Engineer: The target is a STAS domain-containing protein from Micromonosporaceae, and the binder is a nanobody. What are the two starting chains?

Analyst: Both are given here, numbered sequentially along each chain.

Target: MTATLAVGATLTRADIPALCADLALLLRDHPARVVVIDVAVARPDVVTAEAVARLRLTARRHGSRLVVTGAGPDLVGLLNLLGLGPGDP

Starting binder: QVQLVESGGGLVQPGGSLRLSCAASRSLGFVKYTGWYRQAPGKERESVASHRLFEDPKYADSVKGRFTISRDNAKNTVYLQMNSLKPEDTAVYYCTTQRFSEREPSWGQGTQVTVSS

Here is the predicted structure of the unmutated complex.
């Protein structure tokens, strides 16, 4: 079973600390679970990229992998430009 | 704070069906618990359906086999499918969610379901 977060078009930078806190607590309670971030409806912007980056770091600190799904070409391009690509371990 | 808005309630004949929706105004975050409660006039609020992350859904005995909780992650929406409705199902139905970082669940304002001839 996996935990999935859908990132919406209304995500703000102020939301990111709480998302990271959620993830840290989730992984403390359920270690080694796979976490999926679905960005299909997210804006292809730097706030979304920051969220992905910080959630990825949080998952790594807890020994887990974060999988990103649903990225359109613009967001994939932005993530790759920033060194955050979905396939880049 | 996330705002939860229930919809889909109304008047329905016994044996009928309704699907309740609970839409979030913004991202729900990582949710550890979702649920539906109901409160009939003069009665205490009671749990109807609940779903904790990584567990199977749980239901009150009075609704097992008739009600189904589900979630659409892409829409940040939780549903309650209610089949074979009975007059004793008449109540205000409330959606609730709790993210991992919340000390207390968030609640909607409720939607009325009336099952009557």

Engineer: How does the starting design sit?

Analyst: Its three CDRs cover a greasy patch edged with acids. In CDR1, Arg26 forms a salt bridge with the target's Asp15, while Phe30 packs among Leu5, Leu23 and Leu26 and makes a backbone hydrogen bond to Asp22. In CDR2, Leu53 rests on Leu26, and Phe54 reaches Met1, Thr2, Ala3 and His30. In CDR3, Arg99 forms a salt bridge with Asp22, Phe100 packs on Asp22, Leu25, Leu26 and His30, and Ser101 hydrogen-bonds to Asp22. Structures and outcomes alike are computed by a prediction model, not measured, so whether any design really binds is unknown.

Engineer: Start with T34S/F100L. Thr34 is in CDR1 without a lasting target contact, and Phe100 is the CDR3 aromatic. Does this pair hurt the binder's binding?

Analyst: Yes, it is predicted to hurt binding badly, so the baseline stays. The model finds no reliable placement for either new side chain, so contacts can't explain the drop. Leu100 is still greasy but lacks Phe's flat ring. With two substitutions together, neither can be blamed alone.

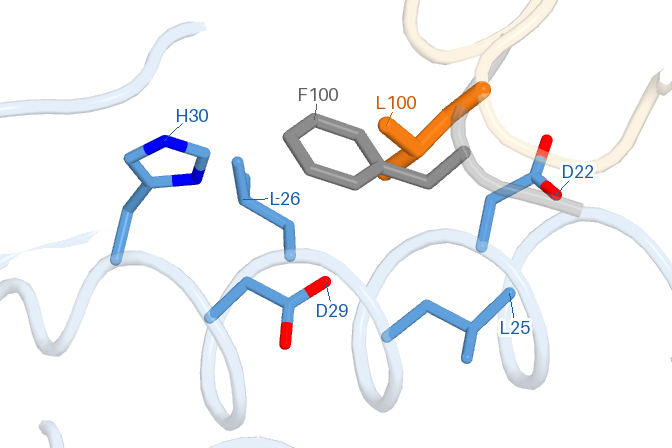
Close-up of F100L near the target's Asp22, Leu25, Leu26, Asp29 and His30, with the old side chain gray, the new one orange and the target's residues blue. These views use one predicted model apiece and draw its polar contacts as dashes; the text goes by what most predictions agree on, which may be fewer bonds.

Engineer: Next is S27P/F100Y. Ser27, in CDR1, only grazes the target's Leu5 and Ala6. Tyr100 would keep the ring and add a hydroxyl. Explain what the pair does to binding.

Analyst: It impairs predicted binding, and the baseline stays. Pro27 now packs on Asp15, and Tyr100 keeps Asp22, Leu25 and Leu26 while hydrogen-bonding to His30. Phe54 loses Thr2. A likely cost is placing a polar hydroxyl in a largely greasy spot, but the pairing leaves the blame open.

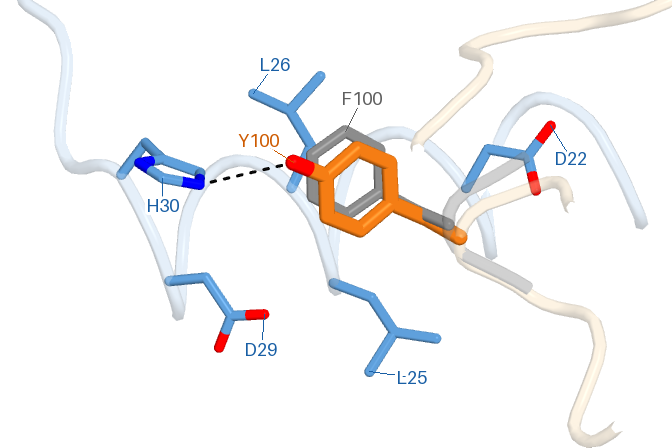
Close-up of F100Y beside the target's Asp22, Leu25, Leu26, Asp29 and His30.

Engineer: R99K keeps the positive charge in CDR3, opposite the target's Asp22. Is this variant worse at binding than the baseline?

Analyst: Yes, it is predicted to be much worse, and it is dropped. Yet Lys99 still packs on Asp22 and keeps the salt bridge. The visible losses are elsewhere: Phe30 gives up its backbone hydrogen bond to Asp22 and its packing on Leu26, moving to Leu19 and Leu55. Those shifts may contribute, but the contacts at position 99 don't explain so large a fall.

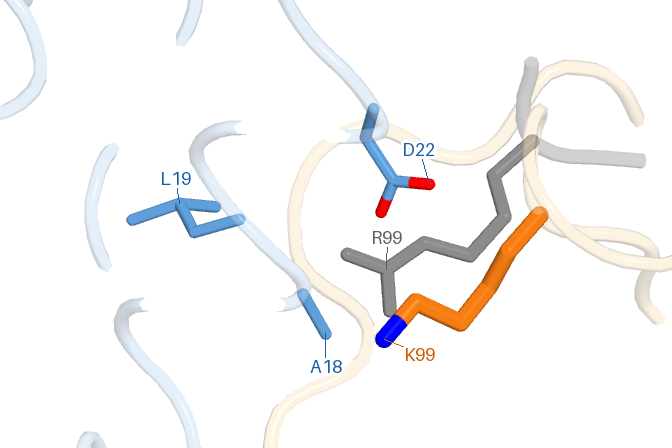
Close-up of R99K with the target's Ala18, Leu19 and Asp22.

Engineer: G29S/L53V touches two loops. Gly29, in CDR1, lightly brushes the target's Leu5, Leu19 and Asp22; Leu53, in CDR2, packs on Leu26. Tell me whether this affects how the binder binds.

Analyst: It seems to: predicted binding weakens sharply, and the baseline stays. Ser29 gains hydrogen bonds to the backbone of Ala6 and Gly8, but Val53 loses its hold on Leu26, perhaps because its side chain is shorter. The whole binding position also moves, and Phe30 loses its backbone bond to Asp22. The two substitutions can't be separated.

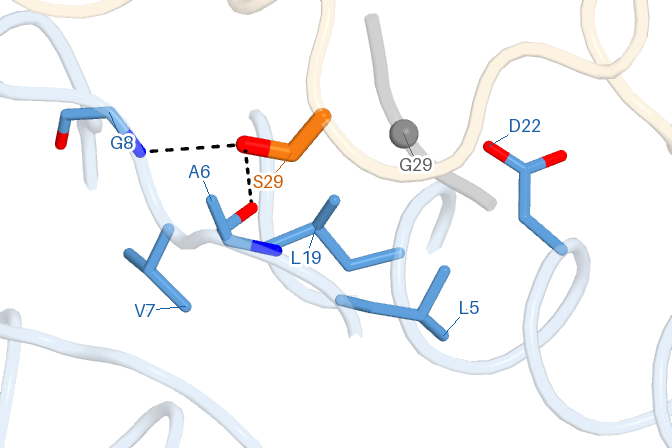
Close-up of G29S with the target's Leu5, Ala6, Val7, Gly8, Leu19 and Asp22.

Engineer: L53F puts a larger, aromatic side chain at that CDR2 position. Does it hurt the binder's binding?

Analyst: No, predicted binding is essentially unchanged, so the baseline keeps Leu53. Phe53 packs on Ala3 and Leu5 as well as Leu26. Meanwhile Phe30 leaves Leu26, Phe54 loses Thr2 and Phe100 loses Leu25. The gains at 53 may simply be offset by those losses.

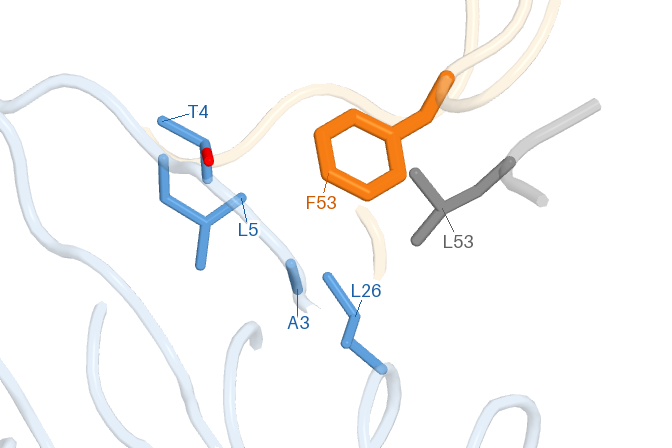
Close-up of L53F with the target's Ala3, Thr4, Leu5 and Leu26.

Engineer: G29E gives CDR1 a long, negatively charged side chain where there was none. Explain what it does to binding.

Analyst: It impairs predicted binding, and Gly29 stays in the baseline. Glu29 itself looks busy: it packs on Val7 and Leu19 and hydrogen-bonds to the backbone of Gly8. But the binding position moves, Phe30 loses its backbone hydrogen bond to Asp22, and Phe54 loses Thr2. Negative charge near the target's acids may also cost something.

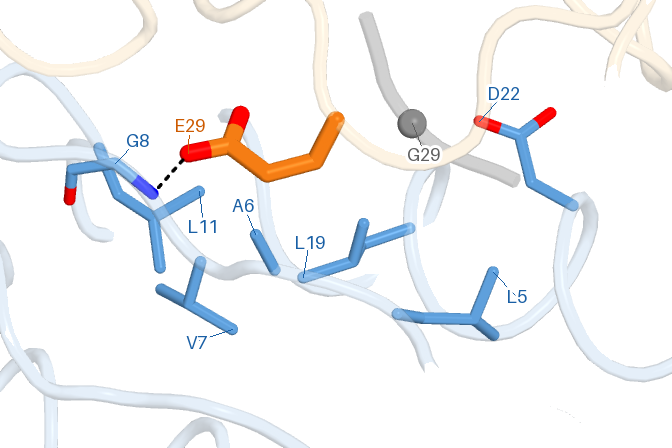
Close-up of G29E with the target's Leu5, Ala6, Val7, Gly8, Leu11, Leu19 and Asp22.

Engineer: S27Y/G29E combines that Glu with a Tyr two residues earlier, replacing the small Ser27. Is this variant worse than the baseline?

Analyst: No, it is predicted to be better, and both substitutions are carried forward. Tyr27 packs on the target's Leu11, Asp15, Ala18 and Leu19, and hydrogen-bonds to Asp22 and to the backbone of Ala18 and Leu19. Glu29 again holds the backbone of Gly8. Since G29E alone is predicted to weaken binding, Tyr27 appears to make the difference, at least alongside Glu29. Its ring and hydroxyl suit a surface that is both greasy and polar.

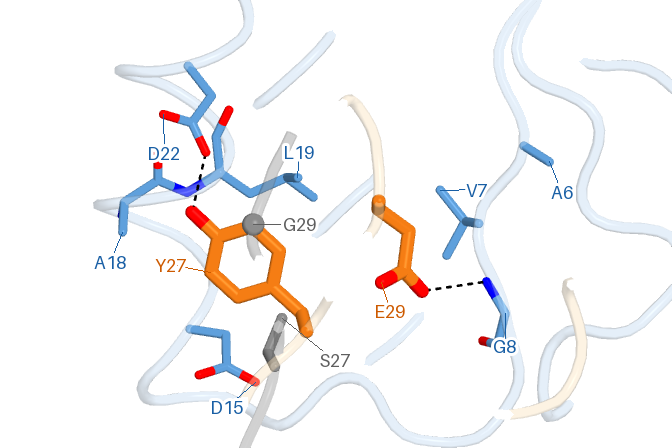
Close-up of S27Y/G29E, the old binder laid onto the new pose, with the target's Ala6, Val7, Gly8, Asp15, Ala18, Leu19 and Asp22.

Engineer: In this new baseline Leu53 packs on both Leu5 and Leu26. L53I keeps it greasy but branches the side chain nearer the backbone. Tell me whether that affects binding.

Analyst: It seems to: predicted binding improves, and Ile53 joins the baseline. The contacts don't explain why. Ile53 touches Leu5, Leu26 and His30 only lightly, less than Leu53 did. The lesson is modest: more packing at this position isn't automatically better.

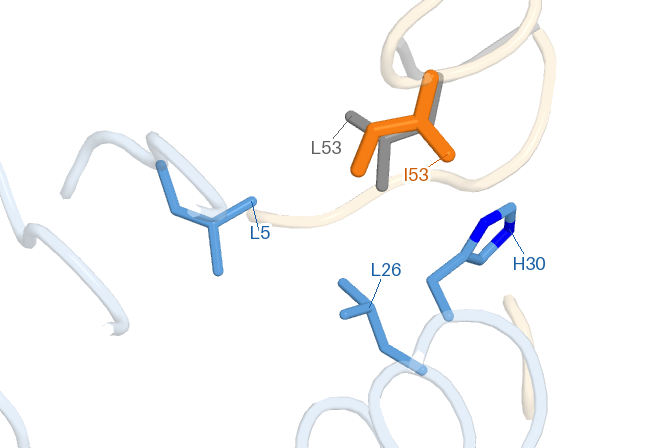
Close-up of L53I with the target's Leu5, Leu26 and His30.

Engineer: Y27K/F100Y trades the CDR1 Tyr for a positive chain near Asp15 and Asp22, and adds a hydroxyl to Phe100. Does it hurt the binder's binding?

Analyst: Yes, it is predicted to hurt binding badly, and the baseline stays. Lys27 reaches only Thr10 and Asp15, losing Leu11, Ala18, Leu19 and the hydrogen bonds to Asp22 and Ala18's backbone. Tyr100 trades packing on His30 for a hydrogen bond to it. The likeliest loss is Tyr27's broad ring, which a charged chain doesn't replace, though both positions changed.

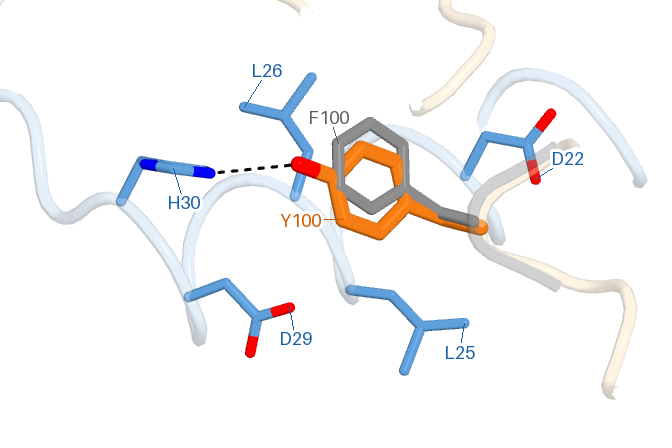
Close-up of F100Y with the target's Asp22, Leu25, Leu26, Asp29 and His30.

Engineer: S101Y replaces a small CDR3 residue, hydrogen-bonded to Asp22, with a bulky aromatic. Explain what it does to binding.

Analyst: It greatly impairs predicted binding, so Ser101 stays. Tyr101 packs on Leu19 and bonds to Asp22 through its backbone, but the binding position shifts and Tyr27 loses Leu11, Asp15 and Ala18. The added bulk probably doesn't fit without disturbing CDR1.

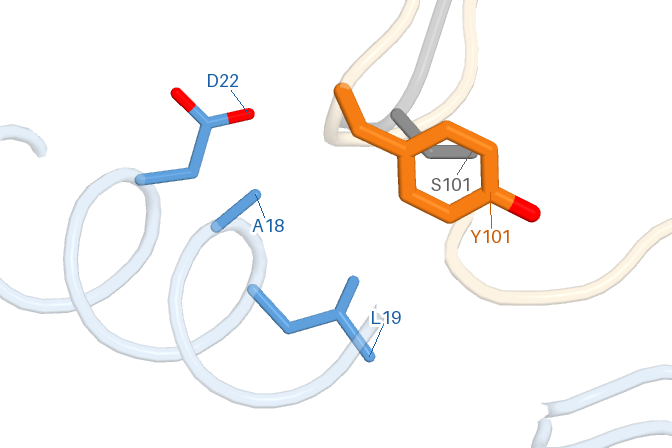
Close-up of S101Y, the old binder laid onto the new pose, with the target's Ala18, Leu19 and Asp22.

Engineer: R26Q/S101P removes the charge that pairs with Asp15 and puts a Pro at 101. Is this variant worse than the baseline?

Analyst: Yes, it is predicted to be much worse, and neither substitution is kept. The model gives no dependable placement, so there are no new contacts to read. Gln has no charge for a salt bridge with Asp15, and Pro's side chain can't replace Ser's hydrogen bond to Asp22. Either loss could matter.

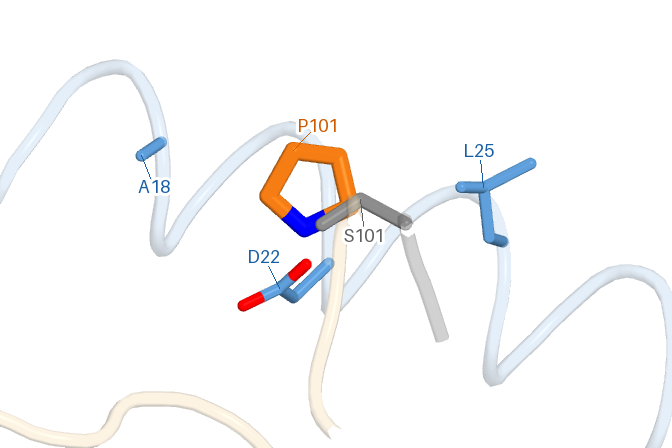
Close-up of S101P, the variant laid onto the earlier design's pose, with the target's Ala18, Asp22 and Leu25.

Engineer: R26K/F54Y keeps the charge at 26 and the ring at 54. Phe54 now packs on Met1, Ala3, Leu5, Leu26 and His30. Tell me whether the pair affects binding.

Analyst: It seems to: predicted binding weakens sharply, and the baseline stays. Lys26 keeps the salt bridge with Asp15, but Tyr54 retains only Ala3 and His30. A polar hydroxyl probably suits this greasy pocket poorly, though the Arg change isn't ruled out.

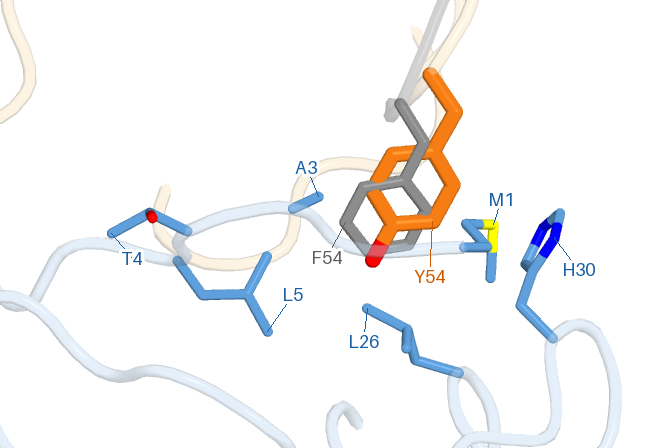
Close-up of F54Y with the target's Met1, Ala3, Thr4, Leu5, Leu26 and His30.

Engineer: Y27S returns position 27 to its original Ser while Glu29 and Ile53 remain. Does it hurt the binder's binding?

Analyst: Yes, it is predicted to hurt binding badly, so Tyr27 stays. Ser27 only skims Thr10, Leu11 and Asp15, and the hydrogen bonds to Asp22 and Ala18's backbone vanish. Ser is probably too small to cover this surface. As a single change, it gives the clearest evidence for Tyr27.

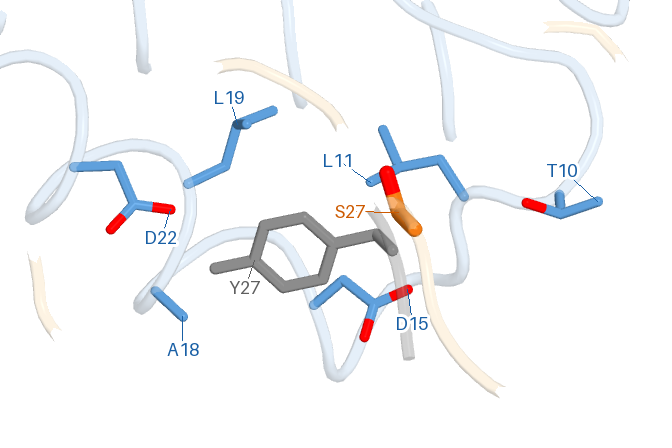
Close-up of Y27S with the target's Thr10, Leu11, Asp15, Ala18, Leu19 and Asp22.

Engineer: F100S/S101T shrinks the CDR3 aromatic and adds a methyl to its neighbor. Explain what that does to binding.

Analyst: It greatly impairs predicted binding, and the baseline stays. Ser100 keeps only Leu25, losing Leu26, Asp29 and His30. Thr101 still hydrogen-bonds to Asp22 and adds packing on Ala21 and Asp22. The small, polar Ser100 is the likelier problem, but this pair doesn't prove it.

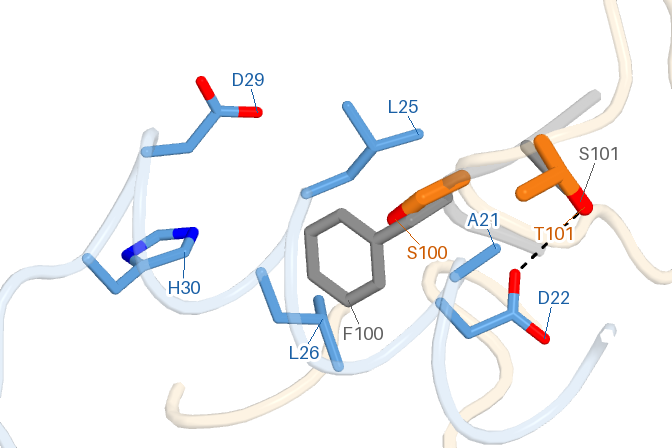
Close-up of F100S/S101T with the target's Ala21, Asp22, Leu25, Leu26, Asp29 and His30.

Engineer: V31A/T34M changes two CDR1 residues that have no lasting target contact. Is this variant worse than the baseline?

Analyst: No, it is predicted to be better, and both substitutions are carried forward. Neither new side chain settles on the target. Elsewhere, Tyr27 and Phe100 gain packing on Asp22, and framework Ala74 gains a backbone hydrogen bond with Ala9, while Arg99 loses its salt bridge with Asp22. An indirect effect is possible, but the contacts don't settle the cause or which substitution matters.

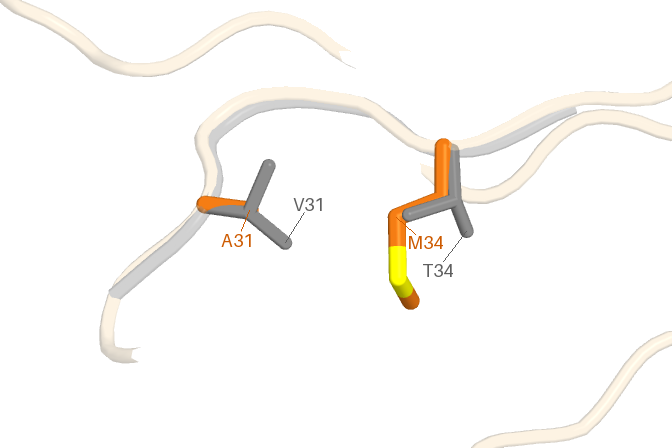
Close-up of V31A/T34M, with no target residue close enough to be drawn.

Engineer: R26K/F100I pairs a conservative charge swap with a greasy side chain that has no ring. Tell me whether it affects binding.

Analyst: It seems to: predicted binding weakens, and the baseline stays. Here Lys26 loses Asp15, Ile100 gives up Asp29 and His30, and Ser101 loses its backbone bond to Asp22. Ile probably covers less of this surface than the flat Phe ring, but the lost salt bridge may matter equally.

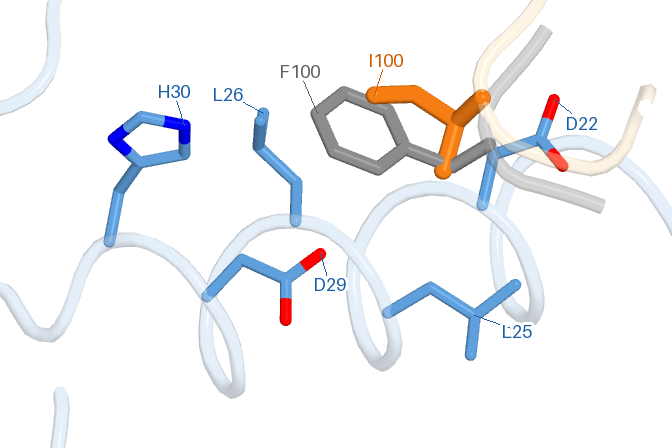
Close-up of F100I with the target's Asp22, Leu25, Leu26, Asp29 and His30.

Engineer: Y27K/F100S removes both aromatics, one from CDR1 and one from CDR3. Does it hurt the binder's binding?

Analyst: Yes, it is predicted to hurt binding badly, and the baseline stays. Lys27 holds Thr10 and Asp15 but loses Leu11, Ala18, Leu19 and Asp22. Ser100 loses Asp29 and His30, and Arg26 loses its salt bridge with Asp15. Losing two broad aromatic surfaces is a plausible cause, with the shares unknown.

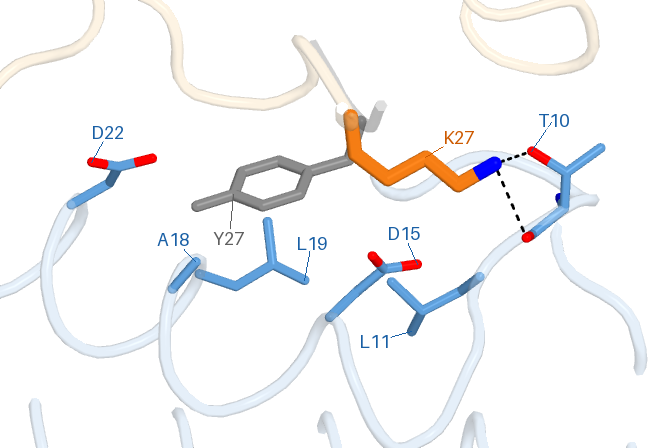
Close-up of Y27K with the target's Thr10, Leu11, Asp15, Ala18, Leu19 and Asp22.

Engineer: Which design is best overall?

Analyst: The baseline carrying S27Y/G29E/V31A/T34M/L53I, predicted to bind far better than the start.

Final binder: QVQLVESGGGLVQPGGSLRLSCAASRYLEFAKYMGWYRQAPGKERESVASHRIFEDPKYADSVKGRFTISRDNAKNTVYLQMNSLKPEDTAVYYCTTQRFSEREPSWGQGTQVTVSS

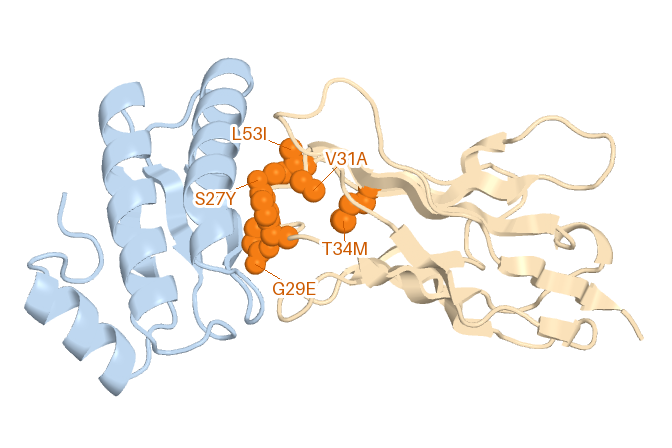
The whole final complex, target pale blue and binder pale orange, with side chains that differ from the start as orange spheres.

Engineer: So what does this target want from a binder?

Analyst: The predictions favor a large aromatic with a hydroxyl at 27, where Tyr covers Leu11, Ala18 and Leu19 and bonds to Asp22; Ser and Lys fare poorly there. Glu29 is favored only alongside Tyr27. Phe30 fills the greasy pocket around Leu5, Leu19 and Leu55, though it was never varied. Phe also looks best at 100 and 54, where every replacement coincides with a loss, but always beside another substitution. Position 101 favors a small side chain that bonds to Asp22, and Tyr is disfavored. Arg26 facing Asp15 is worth keeping, though its changes were never isolated.

Two cautions remain. At 99, Lys is disfavored, yet the final design does without Arg99's salt bridge, so that bond alone isn't the reason. At 53, Ile is favored for no visible reason, and V31A/T34M helps without direct contact. Avoid small or charged replacements for Tyr27, bulk at 101, and judging a substitution by its contact list alone.